# Tuning a nanobody against ribosomal protein bS20

A methionine sits on one helix of small ribosomal subunit protein bS20, a greasy side chain in a neighbourhood rich in lysine and arginine. That patch, on bS20 from the FCB group of bacteria, is the target for a 119-residue nanobody. Nothing here rests on a binding experiment: every structure and outcome is a computed prediction.

Target sequence: MAYPLSTKKRIRQAEKSNRRNRHYKSLVRTEIKKFMATESRESGQEKLKKIYSLVDKVAQKGILHKNRAADIKSRLSRHLNTLN

Starting nanobody: QVQLQESGGGLVQAGGSLRLSCAASGTDDRPTYSGWYRQAPGKQREWVAGIMDAPLIFYADFVKGRFTISRDNAKNTVFLQMNSLKPEDTAVYYCNRRFYTGGRTESPWGKGTQVTVSS

The predicted pose of the binder on its target:
């Protein structure tokens, strides 16, 4: 049984969107992991700037809820304040 | 002053398991971060795993699901369960925990515990 043409297009677009969303979520997690491994405030500040920008971008794309994005930023900022 | 004490290291054969502990004393405060690090002779110290409040738990890529970080807040202790140990895991394992209270920061390190994995 063949799908109608519009249905096939919707399936391809959903798969593309899901891959994009997984990519951005993976990227956020990777950058947070790099930040967690950092021992200095100077390096941590640089990494945190990148994470803020990425998390805001991902939230604006609707991939991450804005409340989750704010929670992540708050927790990582507190961590930064413990670095020397 | 906050002090950390690691324990649980030892000699183990490849494929074996160890459970490391890092107890904090000198504070009633809960840490904002606890992390495990390791340093082999002649190498730089490298991050192994870290835990903030759940669900923020992260592992270095080389862990590959073999280690699990956890904590017991009542005992102010963080753990590293290490399974499927390999000779390349041989190192001194250090605990670093971060405490932040009213603008005051303490980030003590433990003295380390030796883990030796024989082939």
């Amino acid at each position: 049984m063949a799908y109608p043409l519009s249905t096939k297009k919707r399936i391809r677009q959903a798969e593309k969107s899901n891959r994009r969303n997984r990519h951005y979520k993976s990227l956020v997690r990777t950058e947070i992991k790099k930040f967690m491994a950092t021992e200095s405030r100077e390096s941590g500040q640089e990494k945190l700037k990148k994470i803020y920008s990425l998390v805001d971008k991902v939230a604006q794309k609707g991939i991450l809820h804005k409340n989750r994005a704010a929670d992540i930023k708050s927790r990582l900022s507190r961590h930064l304040n413990t670095l020397n | 002053q906050v002090q950390l004490q690691e324990s649980g290291g030892g000699l183990v054969q490849a494929g074996g398991s160890l459970r490391l502990s890092c107890a904090a004393s000198g504070t009633d405060d809960r840490p904002t971060y606890s992390g495990w690090y390791r340093q082999a002779p002649g190498k730089q110290r490298e991050w192994v795993a870290g835990i903030m409040d759940a669900p923020l738990i992260f592992y270095a890529d080389f862990v590959k699901g073999r280690f699990t970080i956890s904590r017991d807040n009542a005992k102010n202790t963080v753990f590293l369960q290490m399974n499927s140990l390999k000779p390349e895991d041989t190192a001194v394992y250090y605990c670093n925990r971060r405490f932040y209270t009213g603008g005051r920061t303490e980030s003590p390190w433990g003295k380390g515990t030796q883990v030796t994995v024989s082939s």

Residues are numbered sequentially along each chain, not by an antibody scheme. In the starting model, the nanobody's Tyr33, Met52 and Phe58 gather around that methionine, target Met36. Its third binding loop, CDR3, lies against target Asn81 and Thr82, while its framework residues Arg45 and Asp61 form salt bridges with target Glu39 and Lys33. Each mutant is built from the current lead, the best design so far, and compared with it.

Mutant 1. Problem: What does T105R, in CDR3, do to predicted affinity? Solution: It stays about level, so the change is dropped. The nanobody's Thr105 hydrogen-bonds to the backbone of target Asn81 and rests on Thr82. Arginine keeps that bond and leans on Asn81 instead, but brings its positive charge near target Arg41, which may cancel any benefit of the longer side chain.

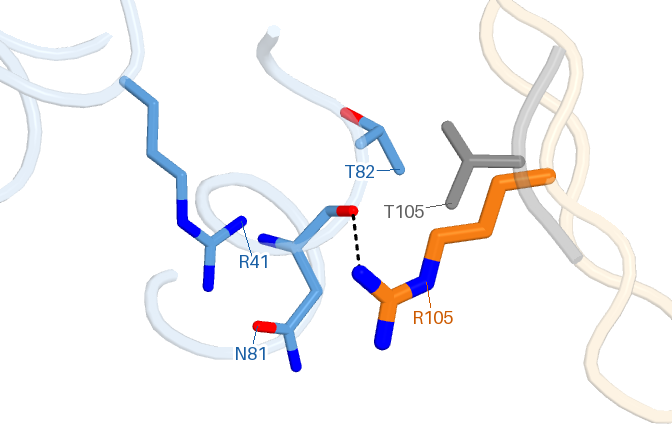
T105R beside target Arg41, Asn81 and Thr82, with the old side chain in gray, the new one in orange and target residues in blue. Each close-up shows one of several predicted models, with close polar atoms joined by dashes; only those that persist from model to model count as bonds in the text.

Mutant 2. Problem: How does G50K/D53Y/Y100W, spanning CDR2 and CDR3, fare? Solution: It is far less likely to bind, by the model, and is discarded. In the current lead, Gly50 grazes target Met36, Asp53 forms a salt bridge with target Arg75, and Tyr100 lies on target Asn81. The mutant has no reliable placement on the target. Added bulk and the lost charge pair are both plausible causes, but the three changes cannot be separated.

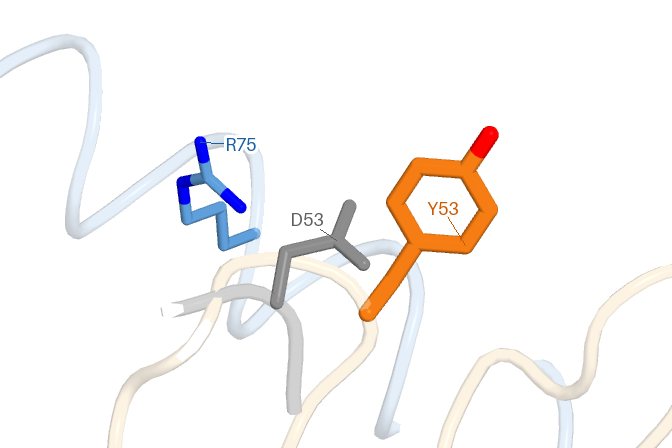
D53Y near target Arg75, with the mutant laid onto the earlier design's pose.

Mutant 3. Problem: What comes of F58H in CDR2 together with R98L/S107Y in CDR3? Solution: Predicted affinity falls steeply, and the starting design stays. The nanobody's Phe58 normally covers target Arg29, Ile32, Lys33 and Met36. Its Arg98 rests on target Thr82, whose backbone takes a hydrogen bond from its Ser107. The model cannot dock the mutant convincingly, perhaps because contacts with two helices are disturbed at once.

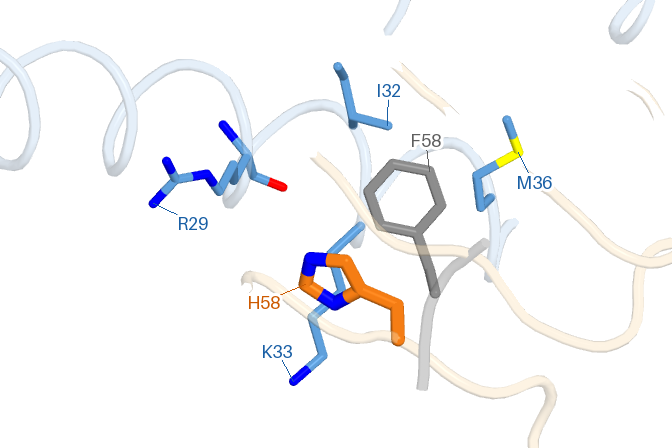
F58H among target Arg29, Ile32, Lys33 and Met36.

Mutant 4. Problem: Where does Y33K, in CDR1, leave the design? Solution: It makes a poorer predicted binder and is set aside. The nanobody's Tyr33 lays its ring against target Met36 and His79, whereas the lysine version finds no dependable pose. A flexible, charged chain is probably a weak substitute for a flat ring against those side chains.

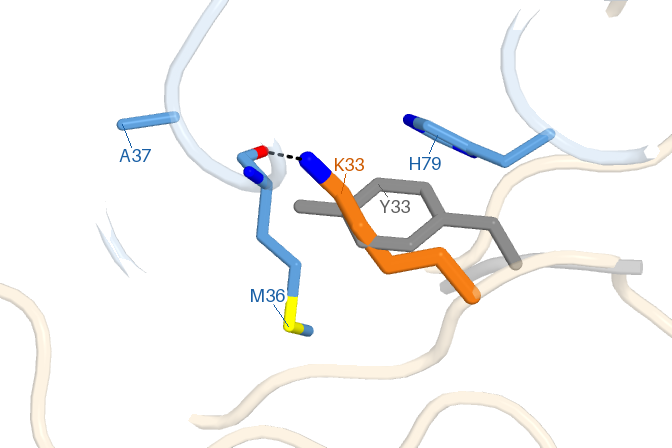
Y33K with target Met36, Ala37 and His79.

Mutant 5. Problem: What happens with G50F, at the start of CDR2? Solution: The model rates it much less likely to bind, so glycine stays. Gly50 only brushes target Met36, and a phenyl ring might seem a natural partner for a methionine. Yet no trustworthy complex emerges. The likely reading is that there is too little room for a ring here.

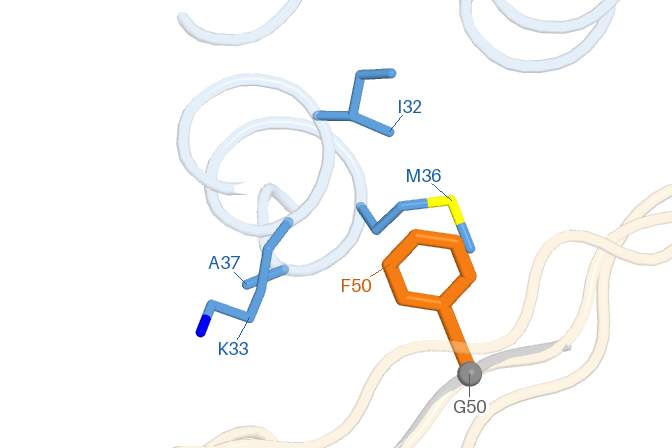
G50F near target Ile32, Lys33, Met36 and Ala37, with the mutant overlaid on the earlier pose.

Mutant 6. Problem: How does the CDR3 change R98Y compare with the current lead? Solution: It is a far poorer predicted binder and is not kept. The nanobody's Arg98 lies against target Thr82, and with tyrosine the binding arrangement becomes uncertain. A rigid ring may be unable to follow the path of arginine's long, flexible, polar side chain.

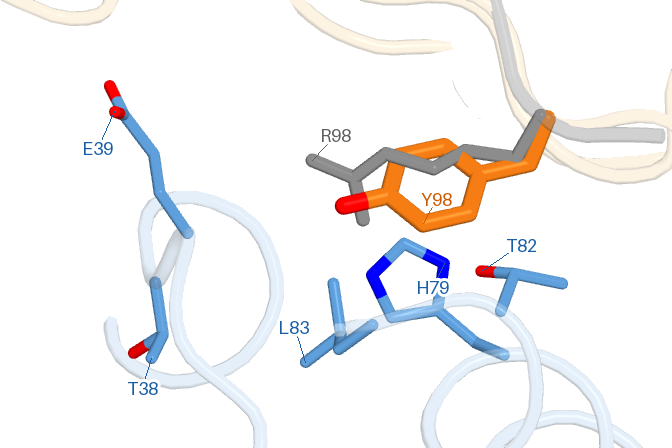
R98Y superimposed on the earlier pose, near target Glu39, His79, Thr82 and Leu83.

Mutant 7. Problem: What about Y33A/F58Y/Y100L, one change in each CDR? Solution: Predicted affinity drops sharply, and none is retained. Alanine removes the ring that meets target Met36 and His79, tyrosine adds a hydroxyl to the ring beside target Arg29 and Ile32, and leucine replaces the ring on target Asn81. No convincing pose results. Losing the nanobody's Tyr33 is a reasonable suspect given Y33K, though this mutant does not isolate it.

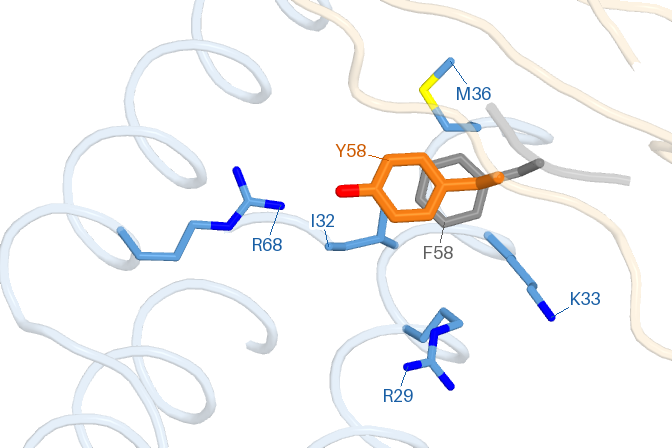
F58Y with target Arg29, Ile32, Lys33, Met36 and Arg68.

Mutant 8. Problem: What is the effect of I51A, in CDR2? Solution: Predicted affinity rises, and this mutant becomes the current lead. Isoleucine and alanine alike make only glancing contact with target Met36, so the contacts do not explain the gain. A smaller side chain may let the loop settle differently.

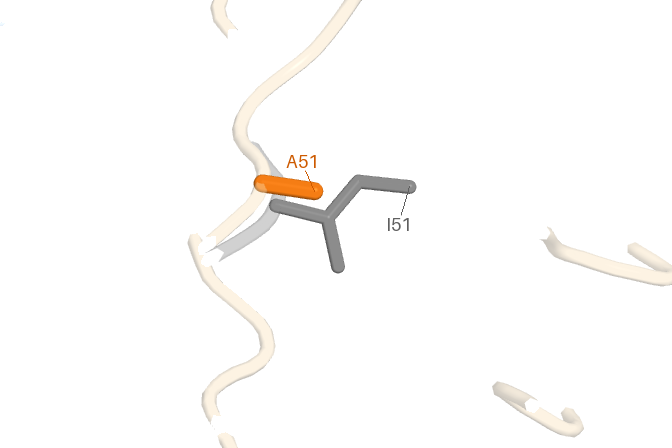
I51A, with no target residue close enough to be drawn.

Mutant 9. Problem: With Ala51 in place, how does F58E in CDR2 perform? Solution: It is about as likely to bind, by the model, and the current lead stands. Glutamate gives up phenylalanine's contact with target Ile32, but still lies along Arg29, Lys33 and Met36 and adds a salt bridge to Arg29. Elsewhere, the nanobody's Thr32 meets target Arg78, and its Pro55 gains a backbone hydrogen bond with target Arg68. Its Arg98 takes over from Ser107 in bonding to the backbone of target Thr82. The gains and losses appear to balance.

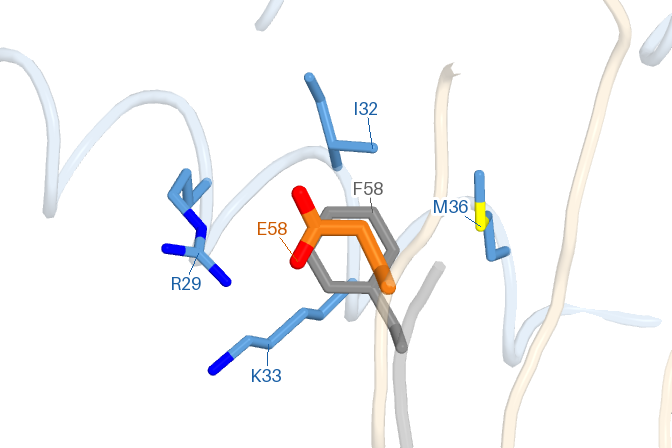
F58E against target Arg29, Ile32, Lys33 and Met36.

Mutant 10. Problem: What does G50R do in CDR2? Solution: It leaves a much poorer predicted binder and is rejected. The light touch of Gly50 on target Met36 gives way to a complex the model cannot place with confidence. Aromatic and charged replacements have now both fared badly, which points to size as the shared problem.

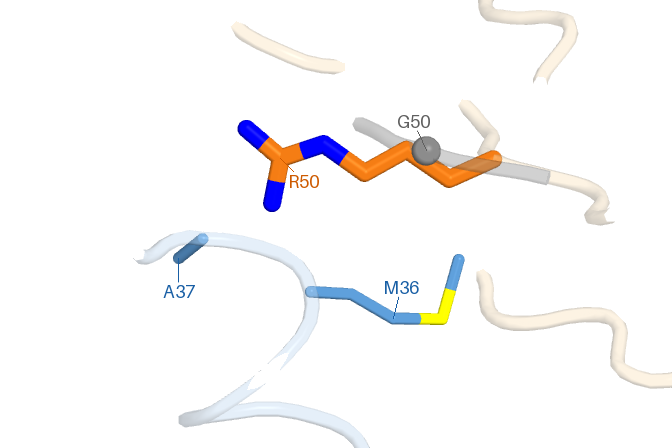
G50R beside target Met36 and Ala37.

Mutant 11. Problem: How does the design respond to Y100E, in CDR3? Solution: Predicted affinity is essentially unchanged, and tyrosine stays. In the current lead, Tyr100 rests on target Arg78 and Asn81. Glutamate trades that packing for a salt bridge with Arg78, which the nanobody's Arg98 now also touches. Meanwhile its Thr105 and Ser107 lose their hold on target Thr82, so the charge pair seems only to repay what is lost.

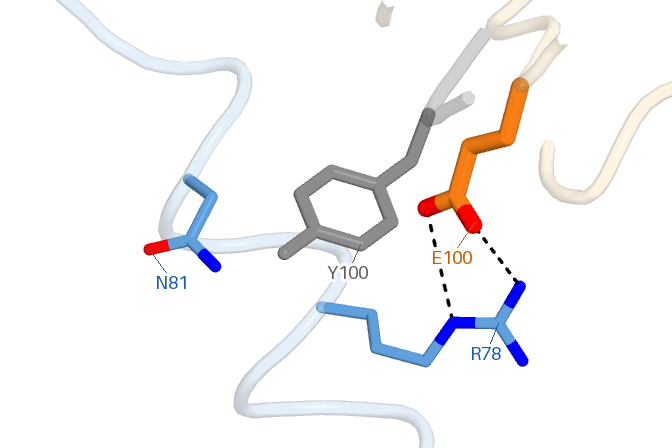
Y100E with target Arg78 and Asn81.

Mutant 12. Problem: What follows from F58D, in CDR2? Solution: This mutant is far less likely to bind, by the model, and goes no further. Phenylalanine's spread across target Arg29, Ile32, Lys33 and Met36 is replaced by no clear pose at all. Aspartate has the same charge as the tolerated glutamate but is one carbon shorter. It probably cannot both lie along the helix and reach Arg29.

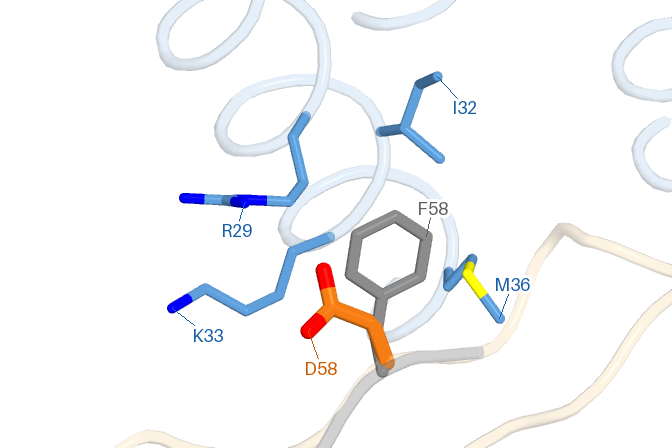
F58D among target Arg29, Ile32, Lys33 and Met36.

Mutant 13. Problem: How does Y33D, in CDR1, turn out? Solution: There is a large fall in predicted affinity, so the nanobody keeps Tyr33. Without the ring against target Met36 and His79, the model again finds no secure placement. Neither a positive nor a negative side chain stands in for tyrosine, suggesting that this spot needs a broad packing surface.

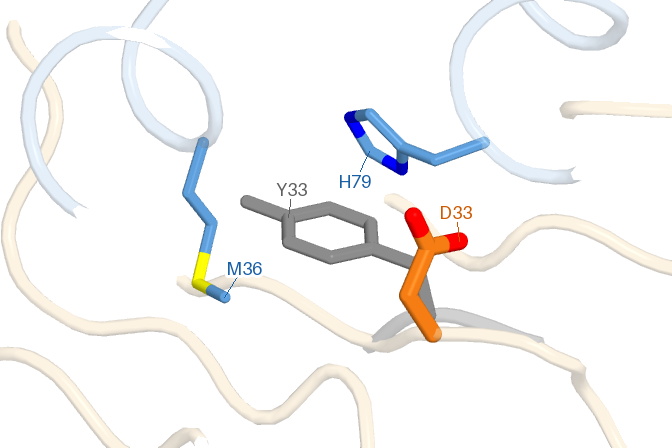
Y33D by target Met36 and His79, with the mutant laid onto the earlier pose.

Mutant 14. Problem: What does F99Y do in CDR3? Solution: It gives a better predicted binder, which takes over as the current lead and carries Ala51 with it. Phe99 has no consistent contact with the target, and tyrosine only skims target Thr82. So faint a contact hardly explains the result, and the hydroxyl may instead help position the loop.

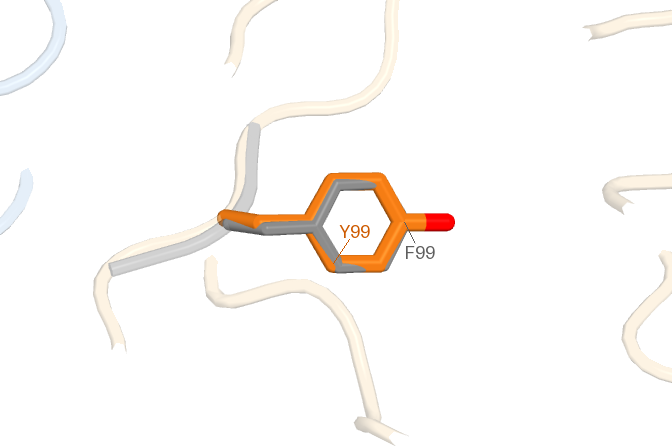
F99Y, with no target residue near enough to be drawn.

Mutant 15. Problem: And Y100R, next door in CDR3? Solution: Predicted affinity falls a long way, and the change is abandoned. The nanobody's Tyr100 lies on target Arg78 and Asn81, while arginine holds no steady contact. Its Trp47 and Tyr59 also let go of target Lys33, and its Ser107 loses the bond to target Thr82. Repulsion from Arg78 is a plausible cause, consistent with glutamate being tolerated here.

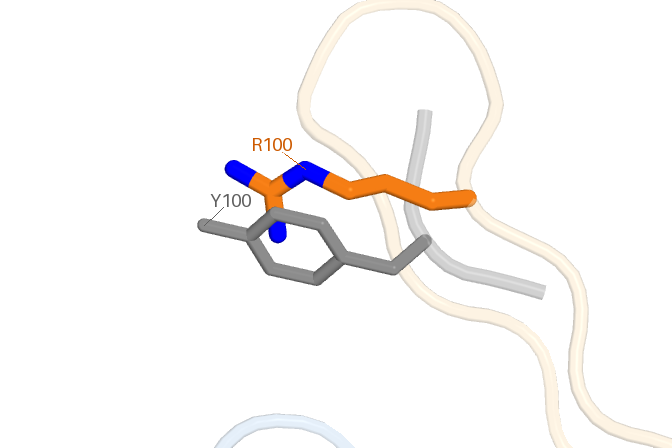
Y100R, with the old binder laid onto the new pose and no target residue close enough to be drawn.

Mutant 16. Problem: What is the result of D53S/P55D/F58E, all in CDR2? Solution: The mutant is more likely to bind, by the model, and becomes the current lead. Ser53 lies against target Arg75, as Asp53 does in the previous lead. Where Pro55 grazes target Arg29, Asp55 makes a backbone hydrogen bond with target Arg68. Glu58 again exchanges contact with target Ile32 for a salt bridge to Arg29. The nanobody's Met52 gains packing on target Phe35 and Arg75, plus a backbone hydrogen bond with the latter. In return, its Ile57 and Tyr59 lose backbone bonds with target Arg29 and Lys33, and its Tyr37 leaves target Glu39. The loop appears to reseat itself, and since F58E alone is neutral in an earlier lead, the credit goes to the combination.

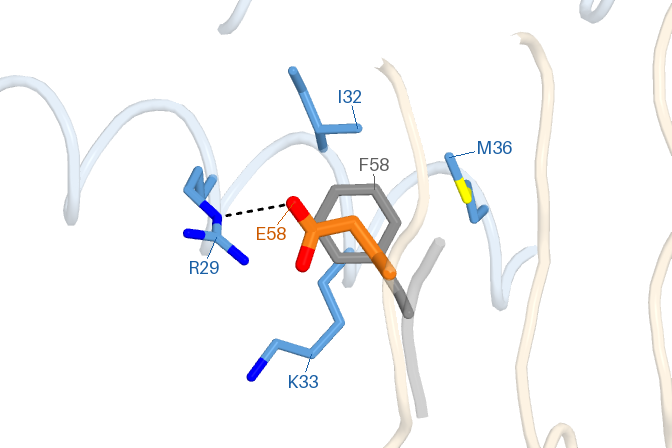
F58E with target Arg29, Ile32, Lys33 and Met36.

Mutant 17. Problem: What does R98P do in CDR3? Solution: The model makes it a far poorer predicted binder, so arginine remains. In the current lead, Arg98 packs against target Thr82 and hydrogen-bonds to both its side chain and its backbone. Proline cannot donate those bonds and may also distort the loop, and the mutant has no credible pose. As with tyrosine, the loss of a long hydrogen-bonding side chain seems costly.

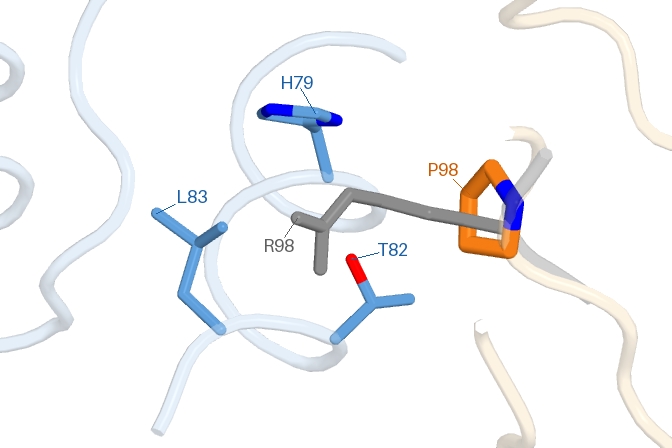
R98P overlaid on the earlier pose, near target His79, Thr82 and Leu83.

The best design overall is mutant 16, which carries I51A/D53S/P55D/F58E/F99Y. It is a far better predicted binder than the starting nanobody, and its interface is modelled with confidence.

Final nanobody: QVQLQESGGGLVQAGGSLRLSCAASGTDDRPTYSGWYRQAPGKQREWVAGAMSADLIEYADFVKGRFTISRDNAKNTVFLQMNSLKPEDTAVYYCNRRYYTGGRTESPWGKGTQVTVSS

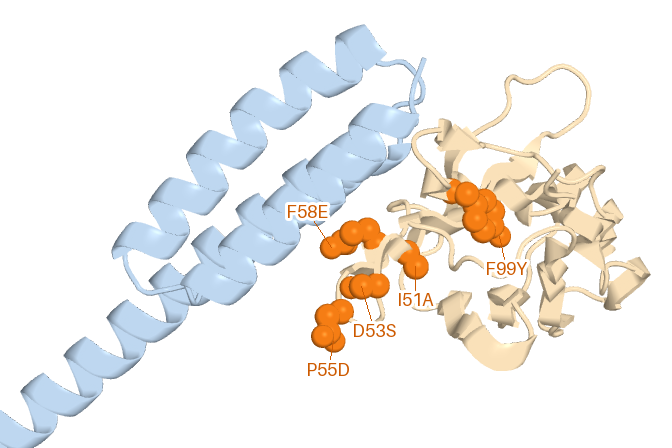
The final complex, with the target in pale blue, the nanobody in pale orange and side chains that differ from the start as orange spheres.

So what does this target want? The predictions favor broad, uncharged packing around its Met36 and His79. The nanobody's Tyr33 and Met52 cover both, with Trp47 joining on Met36 and Leu56 on target Ile32. Nanobody position 50 does best left as glycine, and alanine is preferred to isoleucine at 51.

Around that core, the models favor partners for the target's charges. The nanobody's Glu58 pairs with target Arg29, its Asp61 with Lys33 and its Arg45 with Glu39. Position 58 takes phenylalanine or glutamate, the latter doing best alongside Ser53 and Asp55. In CDR3, the predictions favor Arg98 bonding to target Thr82, tyrosine at 99, and tyrosine or glutamate at 100, facing target Arg78.

The changes to avoid, by the model, are bulk at nanobody position 50, a charge in place of the ring at 33, a short acid at 58, tyrosine or proline at 98, and arginine at 100.